Side-chain replacements in a nanobody against an Asp23/Gls24 family protein

The target is an Asp23/Gls24 family envelope stress response protein from Eubacteriales, and the sequence used here may be one domain of it. The site is a helical surface where hydrophobic, polar and charged side chains lie close together. The binder is a 117-residue nanobody (VHH), numbered sequentially along its chain rather than by an antibody scheme.

Target sequence: MDVSAQSKSGRLNISEAVIGRIAQLVVRDVEGVYSMAPSPSRMRDIVLRSQRNRSILTRMNAGVAELDIYVKIKQGYRIKTVAEEIQNYVKEAVQNMTSIAVSKVNVYVQDVCVGKE

Starting nanobody: QVQLQESGGGLVQAGGSLRLSCKASGIDISKLHVTWYRQAPGKERELVALITRSDGNLTVDSVKGRFTISRDNVQNTVYLEMNNLKPEDTAVYYCNAWDRIDRTLYWGQGTQVTVSS

Predicted structure:
Amino acid sequence: MDVSAQSKSGRLNISEAVIGRIAQLVVRDVEGVYSMAPSPSRMRDIVLRSQRNRSILTRMNAGVAELDIYVKIKQGYRIKTVAEEIQNYVKEAVQNMTSIAVSKVNVYVQDVCVGKE
Amino acid sequence: QVQLQESGGGLVQAGGSLRLSCKASGIDISKLHVTWYRQAPGKERELVALITRSDGNLTVDSVKGRFTISRDNVQNTVYLEMNNLKPEDTAVYYCNAWDRIDRTLYWGQGTQVTVSS
């Protein structure tokens, strides 16, 4: 039995998928977001065939989460303002809903789109 | 002022169903993110399901396909429908609501669910 198994590693593994899904759900609430966008493909992601979280990548470091979020923004919105709102909202949501601390949320704007609502 | 009151718990045989209610008073539940947690004796509280203020929802893998979360804005209530209940679902179930605007968390007192074999 791995001694490091006593170090909370199992708890961290369970939380990554939930963290990503929470982030995905709340990003939709941010004014100015057009849609989620795919992250750049990597050989590892292709081989694993686990591409559902491609718009949101979650990393755990010592029980603290870091997220990369890829989005498209509606035309007519200030990119910096929308990105900062995403960062704040996702961090608050994850921390409040899971009690997992979030150390950073990186937002990558892949496109600016003319919205058809 | 603001109160969340859970109801609908009880004793049920394995395979049975229950519907939990989280009724809000003093606040409009349609503006809130609502989360159901559960805590079994001697265990940490765990997230079960959530519904965002824009009706995005999520259930964790352990209850996927068996539990459904929904909101009724007319009755100011969030429901957790629990089907095919198992003894391991035995716990006190709590609802929590988060108002992003005023950054306040509200908790209910909990409702006991006991699933017998």
């Amino acid at each position: 039995m791995d001694v490091s198994a006593q170090s909370k590693s199992g708890r961290l593994n369970i939380s990554e998928a939930v963290i990503g899904r929470i982030a995905q759900l709340v990003v939709r609430d941010v004014e100015g977001v057009y849609s989620m966008a795919p992250s750049p493909s990597r050989m590892r992601d292709i081989v694993l065939r686990s591409q559902r979280n491609r718009s949101i990548l979650t990393r755990m470091n010592a029980g603290v989460a870091e997220l990369d979020i890829y989005v498209k923004i509606k035309q007519g919105y200030r990119i910096k303002t929308v990105a900062e709102e995403i960062q704040n909202y996702v961090k608050e949501a994850v921390q409040n809903m899971t009690s997992i601390a979030v150390s950073k949320v990186n937002v990558y704007v892949q496109d600016v789109c003319v919205g058809k609502e | 002022q603001v109160q969340l009151q859970e109801s609908g718990g009880g004793l049920v045989q394995a395979g049975g169903s229950l519907r939990l209610s989280c009724k809000a008073s003093g606040i409009d539940i349609s503006k809130l993110h609502v989360t159901w947690y559960r805590q079994a004796p001697g265990k940490e509280r765990e997230l079960v399901a959530l519904i965002t203020r824009s009706d995005g929802n999520l259930t964790v893998d352990s209850v996927k396909g068996r539990f459904t979360i929904s909101r009724d804005n007319v009755q100011n209530t969030v429901y957790l429908e629990m089907n095919n209940l198992k003894p391991e679902d035995t716990a006190v179930y709590y609802c929590n609501a988060w108002d992003r605007i005023d950054r306040t968390l509200y908790w209910g007192q909990g409702t006991q669910v006991t699933v017998s074999s």

All structures and outcomes here are computational predictions, and none has been tested by experiment.

In the starting model, the nanobody's CDR2 loop lies along the target's Val18, Arg21, Ile22, Leu25 and Asp29. CDR3 faces a second stretch, from the target's Glu85 to Met97, while CDR1 and the framework also reach Met97. Each design makes one replacement in the parent, meaning the best design up to that point.

1. If Trp98→Val were made in CDR3, binding to the target would probably be severely compromised. In the parent, the tryptophan lies against the target's Tyr89, Glu92, Ala93 and Met97. With valine, the complex can no longer be modelled with confidence, so there are no new contacts to read. A small branched side chain presumably cannot cover the surface that the broad indole ring spans. The parent stays.

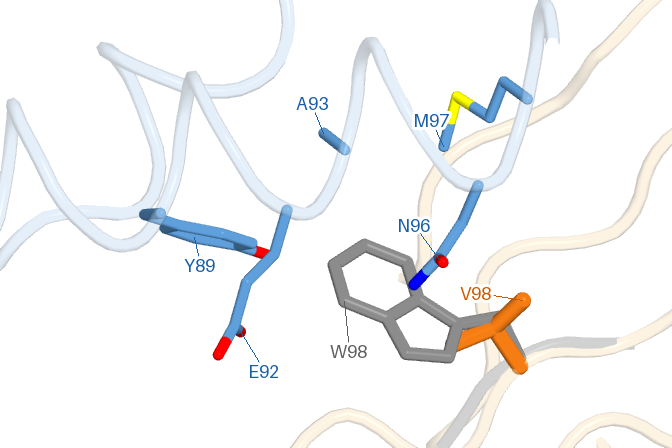
Trp98→Val, laid onto the parent's pose, with the old side chain in gray, the new one in orange, and the target's Tyr89, Glu92, Ala93, Asn96 and Met97 in blue. In every panel, a dashed line is a polar contact in that particular model; the description keeps to bonds found in a majority of the models.

2. Leu58→Gly in CDR2 sends predicted binding far below the parent's. The leucine rests on the target's Val18 and Arg21, whereas the glycine variant has no reliable placement on the target. Glycine removes the side chain and loosens the backbone, and either effect could unsettle this part of the interface. Leu58 is kept.

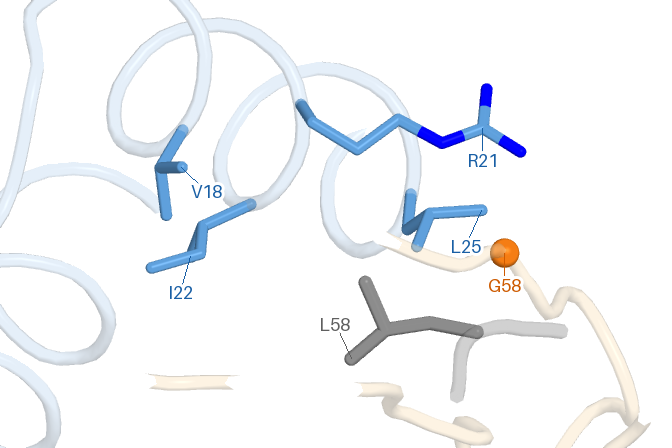
Leu58→Gly beside the target's Val18, Arg21, Ile22 and Leu25.

3. Next is the binder carrying Gly56→Leu in CDR2, which is predicted to underperform the parent. The glycine only grazes the target's Leu25. The new leucine makes full contact with it, as does the binder's Leu58, so the contacts do not explain the decline. One possibility is that the loop needs a backbone shape that glycine adopts more easily than other residues. The replacement is dropped.

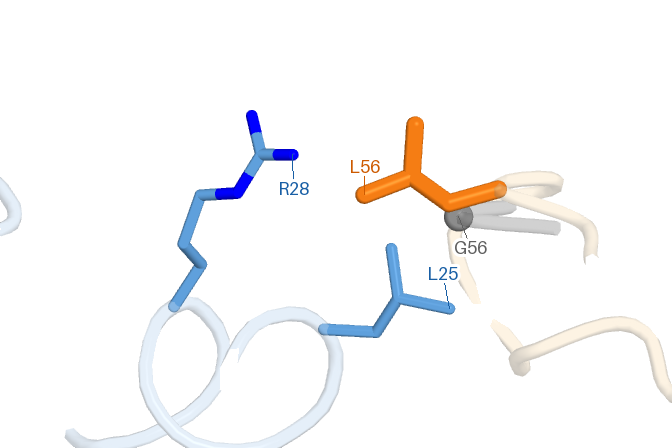
Gly56→Leu near the target's Leu25 and Arg28.

4. In silico, Leu50→Arg in CDR2 should lower affinity sharply. The leucine sits against the target's Ile22, a contact between two hydrocarbon side chains, and the arginine variant yields no trustworthy complex. The likely difficulty is that a long, charged side chain is costly to bury in a hydrophobic spot. The parent is unchanged.

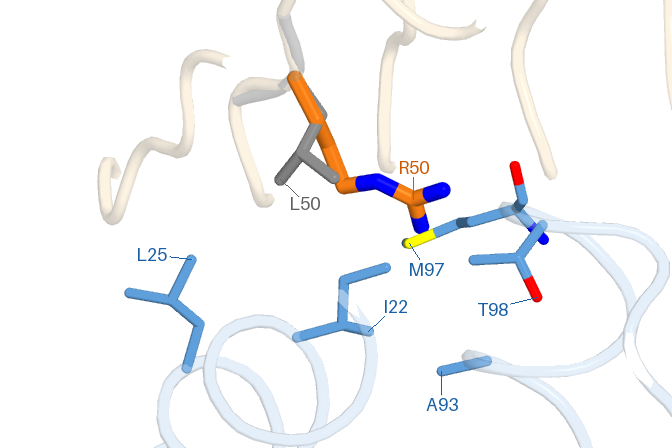
Leu50→Arg, laid onto the parent's pose, with the target's Ile22, Leu25, Ala93, Met97 and Thr98.

5. The Leu58→Ser variant is expected to bind less strongly than the parent. Serine still touches the target's Arg21 but does not reach Val18, and the framework residue Leu47 loses its contact with the target's Met97. Taken with the glycine result, this suggests that position 58 needs a side chain with some hydrophobic bulk. Leucine remains.

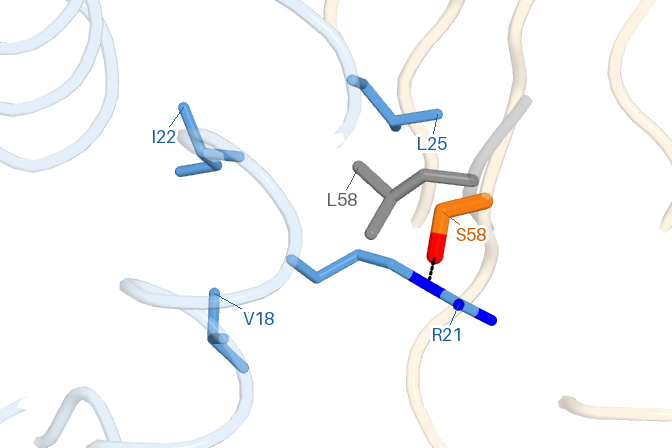
Leu58→Ser with the target's Val18, Arg21, Ile22 and Leu25.

6. With Trp98→Phe, predicted binding deteriorates relative to the parent. Phenylalanine keeps the contact with the target's Glu92 but gives up Tyr89, Ala93 and Met97. The binder's His33 gains a contact with the target's Val26, evidently too little to compensate. The loss is milder than with valine, which fits the idea that the area of the ring matters and that being aromatic is not enough. Trp98 stays.

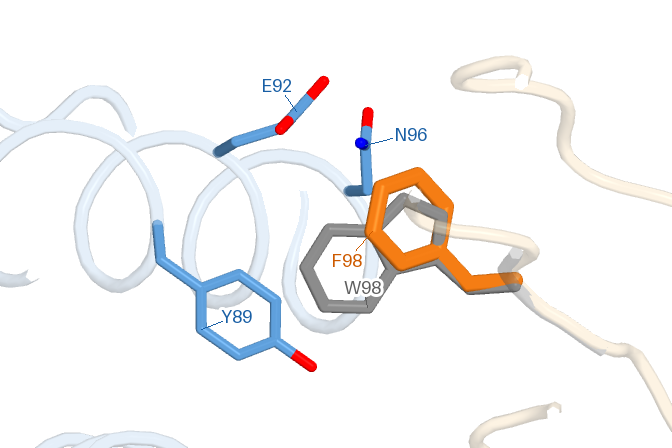
Trp98→Phe, with the parent laid onto the new pose, beside the target's Tyr89, Glu92 and Asn96.

7. Were Gly56→Met introduced, binding would probably be weakened. Like leucine before it, methionine turns a glancing touch on the target's Leu25 into a real contact, and again that does not account for the result. A branched and an unbranched side chain both fare worse than glycine, so the cost may lie in the shape of the loop. The parent is retained.

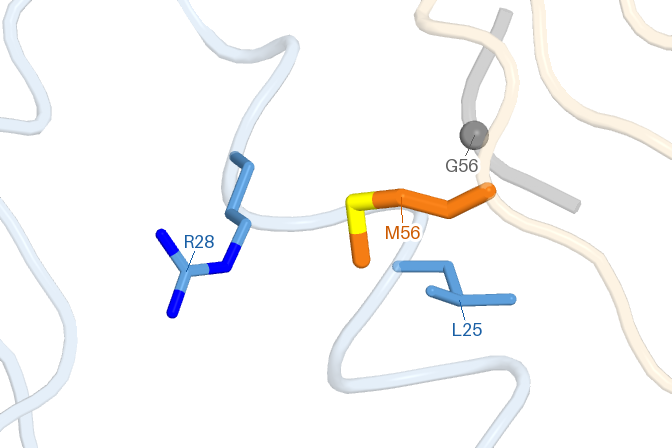
Gly56→Met near the target's Leu25 and Arg28.

8. Thr52→Leu in CDR2 moves computed binding up from the parent's level. Threonine touches the target's Leu25, while leucine keeps that contact and extends to Val26. Exchanging a short, partly polar side chain for a longer hydrocarbon plausibly covers this hydrophobic patch more completely. This design becomes the parent.

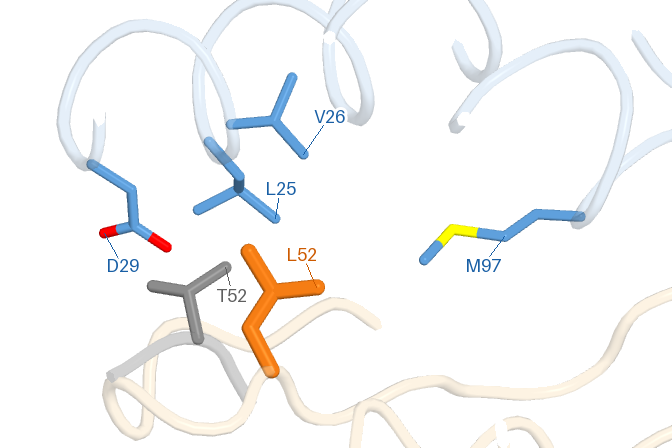
Thr52→Leu with the target's Leu25, Val26, Asp29 and Met97.

9. The binder carrying Arg100→Lys in CDR3 falls short of the parent in modelled binding. In this parent, the arginine forms salt bridges with the target's Glu85 and Glu92 and lies against Tyr89. Lysine keeps Glu85 and Tyr89 but loses Glu92. The charge is the same, so the difference may come from arginine's flat guanidinium group, which offers hydrogen bonds in more directions than lysine's compact amino group. Arg100 is kept.

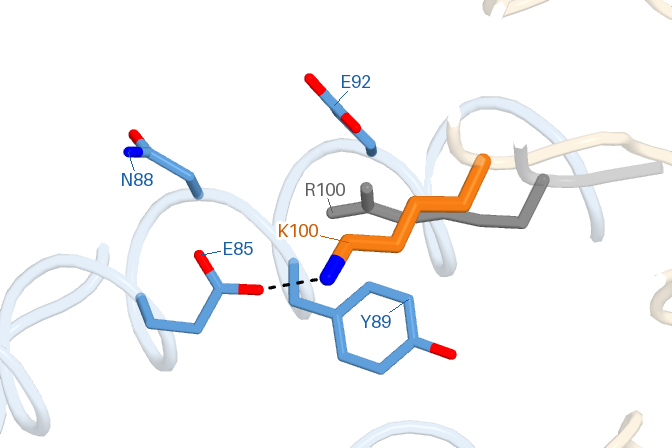
Arg100→Lys with the target's Glu85, Asn88, Tyr89 and Glu92.

10. By calculation, Thr35→Val in CDR1 should raise affinity for the target. Threonine only brushes the target's Met97, whereas valine settles against it. The two side chains are nearly the same shape, with a methyl group in place of a hydroxyl, so the gain probably comes from giving the methionine a nonpolar neighbor. Val35 joins Leu52 in the new parent.

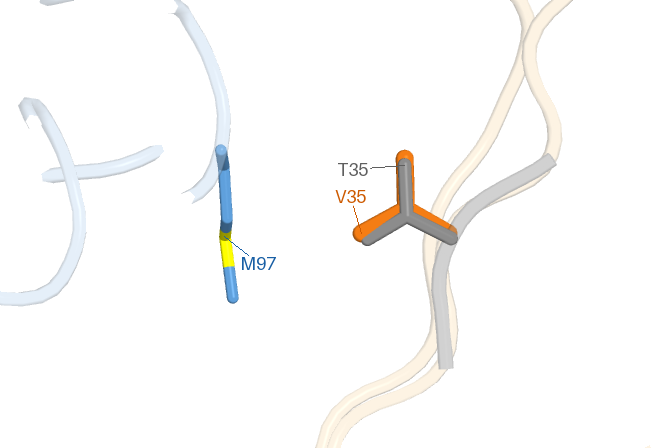
Thr35→Val beside the target's Met97.

11. The Arg100→Lys variant of this new parent is predicted to bind less strongly than the parent itself. Lysine again holds the target's Glu85 and Tyr89 and lets go of Glu92. This time the binder's Ser54, over in CDR2, also loses its hydrogen bond to the target's Asp29, a reminder that a replacement can alter contacts in another loop. Arginine stays.

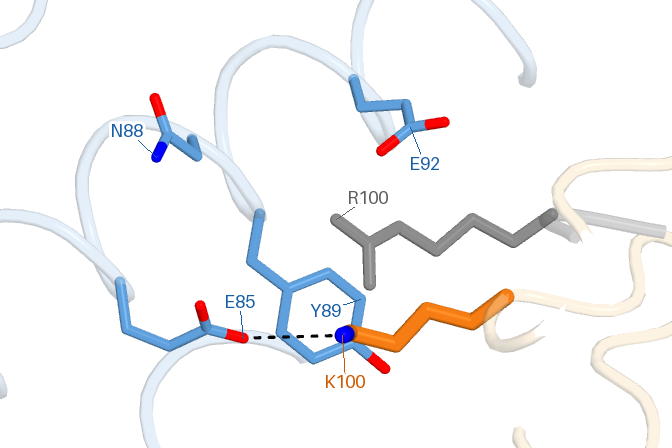
Arg100→Lys in the Val35 background, with the target's Glu85, Asn88, Tyr89 and Glu92.

12. For Leu105→Thr in CDR3, predicted binding improves on the parent. Leucine lies against the target's Asn96, and the shorter threonine hardly reaches it, so no added contact explains the gain. A smaller, more polar side chain may suit the neighborhood of an asparagine, or it may let CDR3 settle better. Thr105 is carried forward with Val35 and Leu52.

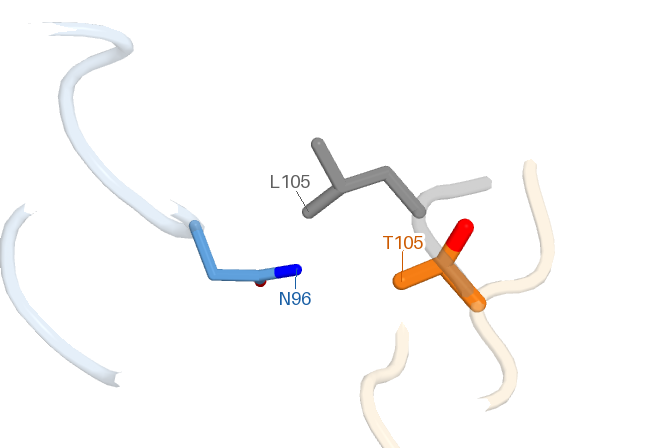
Leu105→Thr beside the target's Asn96.

13. If Arg100→Lys were made in this parent, binding would probably suffer once more. Here lysine keeps the salt bridges to both Glu85 and Glu92 of the target, along with the Tyr89 contact. Losing Glu92 therefore cannot be the whole explanation for the earlier lysine results. Arginine may make the same interactions with better geometry, though the contacts alone do not show this. The parent stands.

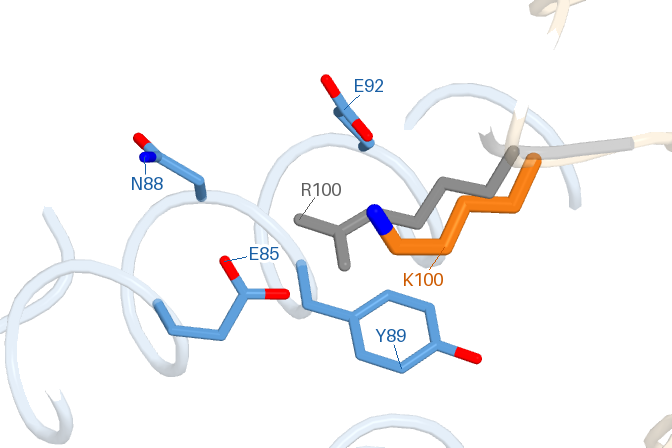
Arg100→Lys in the Thr105 background, with the target's Glu85, Asn88, Tyr89 and Glu92.

14. Leu58→Ser, made in the current parent, brings predicted binding steeply down. By now the leucine lies across the target's Arg21, Ile22 and Leu25, and serine retains only Arg21. That arginine also loses a hydrogen bond to the backbone of the binder's Thr59 and a salt bridge to the binder's Asp61. A new salt bridge between the binder's Glu44 and the target's Arg11 does not make up the difference. The penalty is larger than in design 5, perhaps because more of the interface now depends on Leu58, which is kept.

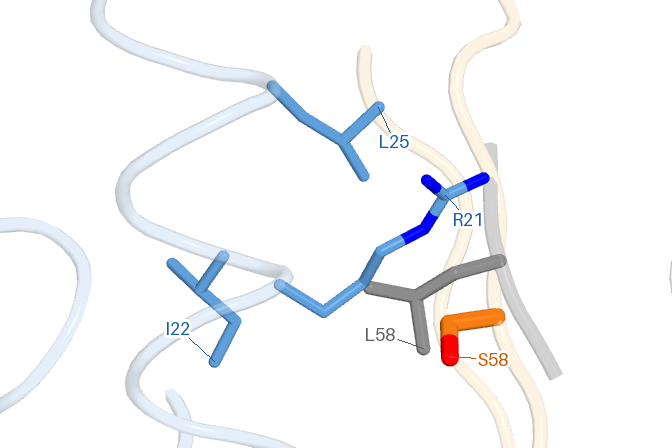
Leu58→Ser with the target's Arg21, Ile22 and Leu25.

15. The binder carrying Val35→Ile roughly matches the parent in predicted binding. Both side chains rest against the target's Met97, and the variant adds a hydrogen bond from the binder's Glu44 to the target's Ser4 without evident benefit. The position seems to have room for an extra carbon but to gain nothing from it. Val35 stays.

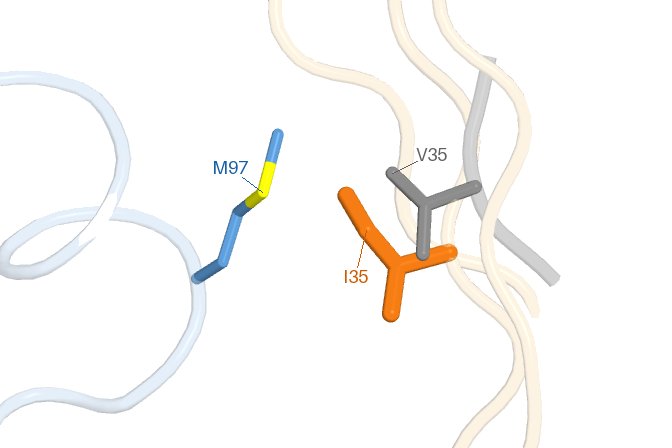
Val35→Ile beside the target's Met97.

16. In the model, Thr59→Ile in CDR2 should leave affinity about where it is. Both residues hydrogen-bond to the target's Arg21 through their backbone. An interaction made by the main chain can survive a change of side chain, which probably explains the tolerance. With no clear gain, Thr59 is retained.

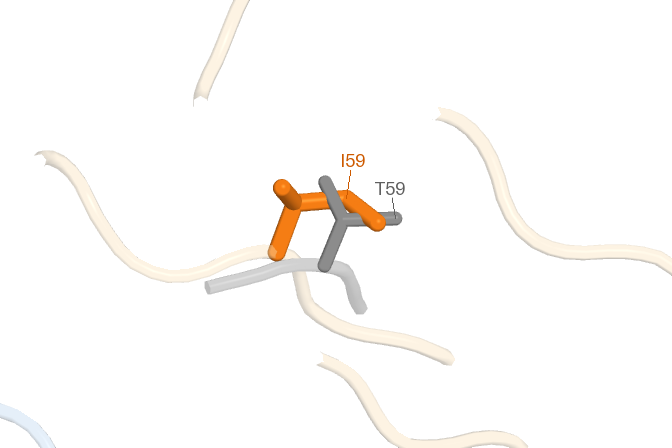
Thr59→Ile, with no target residue close enough to be drawn.

17. The Arg100→His variant is expected to bind far less strongly than the parent. Histidine still touches the target's Tyr89, but the salt bridges to Glu85 and Glu92 are gone. It is shorter than arginine and mostly uncharged at neutral pH. Since lysine costs less than histidine, a long, positively charged side chain appears to matter here, with arginine the best of those tried. The parent is kept.

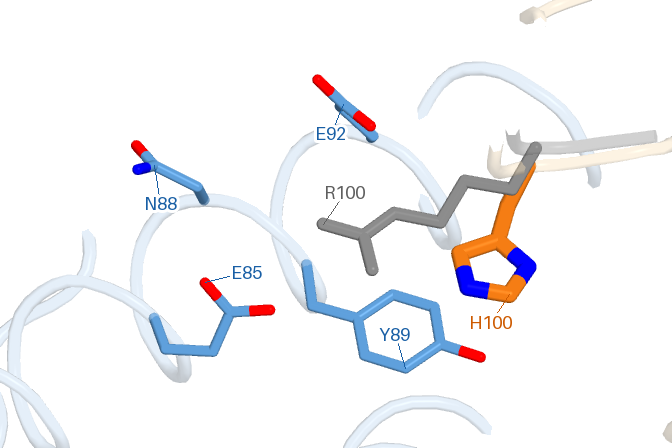
Arg100→His with the target's Glu85, Asn88, Tyr89 and Glu92.

The best design overall is design 12, which carries Thr35→Val, Thr52→Leu and Leu105→Thr. Its predicted binding is far better than that of the starting nanobody, and its interface is modelled with confidence.

Final nanobody: QVQLQESGGGLVQAGGSLRLSCKASGIDISKLHVVWYRQAPGKERELVALILRSDGNLTVDSVKGRFTISRDNVQNTVYLEMNNLKPEDTAVYYCNAWDRIDRTTYWGQGTQVTVSS

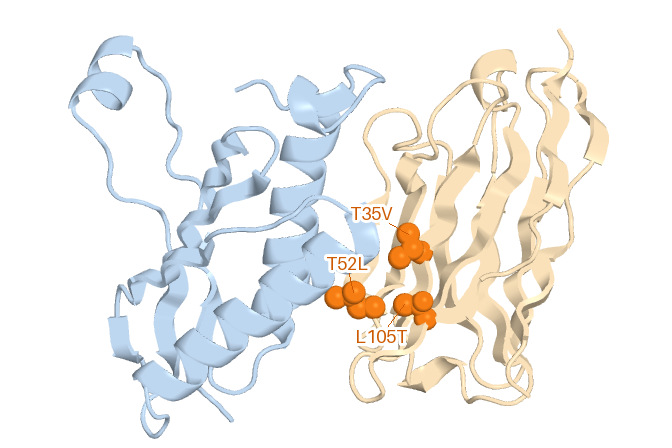
The whole final complex, with the target in pale blue, the binder in pale orange, and the side chains that differ from the start as orange spheres.

For this target, the predictions favor hydrophobic cover over its Ile22, Leu25 and Val26, supplied by leucines at binder positions 50, 52 and 58. Around the target's Met97, they favor valine or isoleucine at 35 and tryptophan at 98, whose ring also reaches Tyr89, Glu92, Ala93 and Asn96. At 100 they favor arginine, which spans the target's Glu85 and Glu92. Position 105 does better with threonine than leucine, and 59 accepts threonine or isoleucine.

The binder's His33, Tyr37, Leu47, Ser54 and Asp61 complete the modelled interface. They respectively hydrogen-bond to the target's Tyr89, hydrogen-bond to the Met97 backbone, touch Met97, hydrogen-bond to Asp29 and form a salt bridge with Arg21. None was replaced, so their preferences are untested.

The predictions argue against shrinking Trp98 or Leu58, putting arginine at 50, and exchanging Arg100 for histidine or even lysine. They also favor leaving Gly56 alone, since bulky side chains there add contact with the target yet lower predicted binding.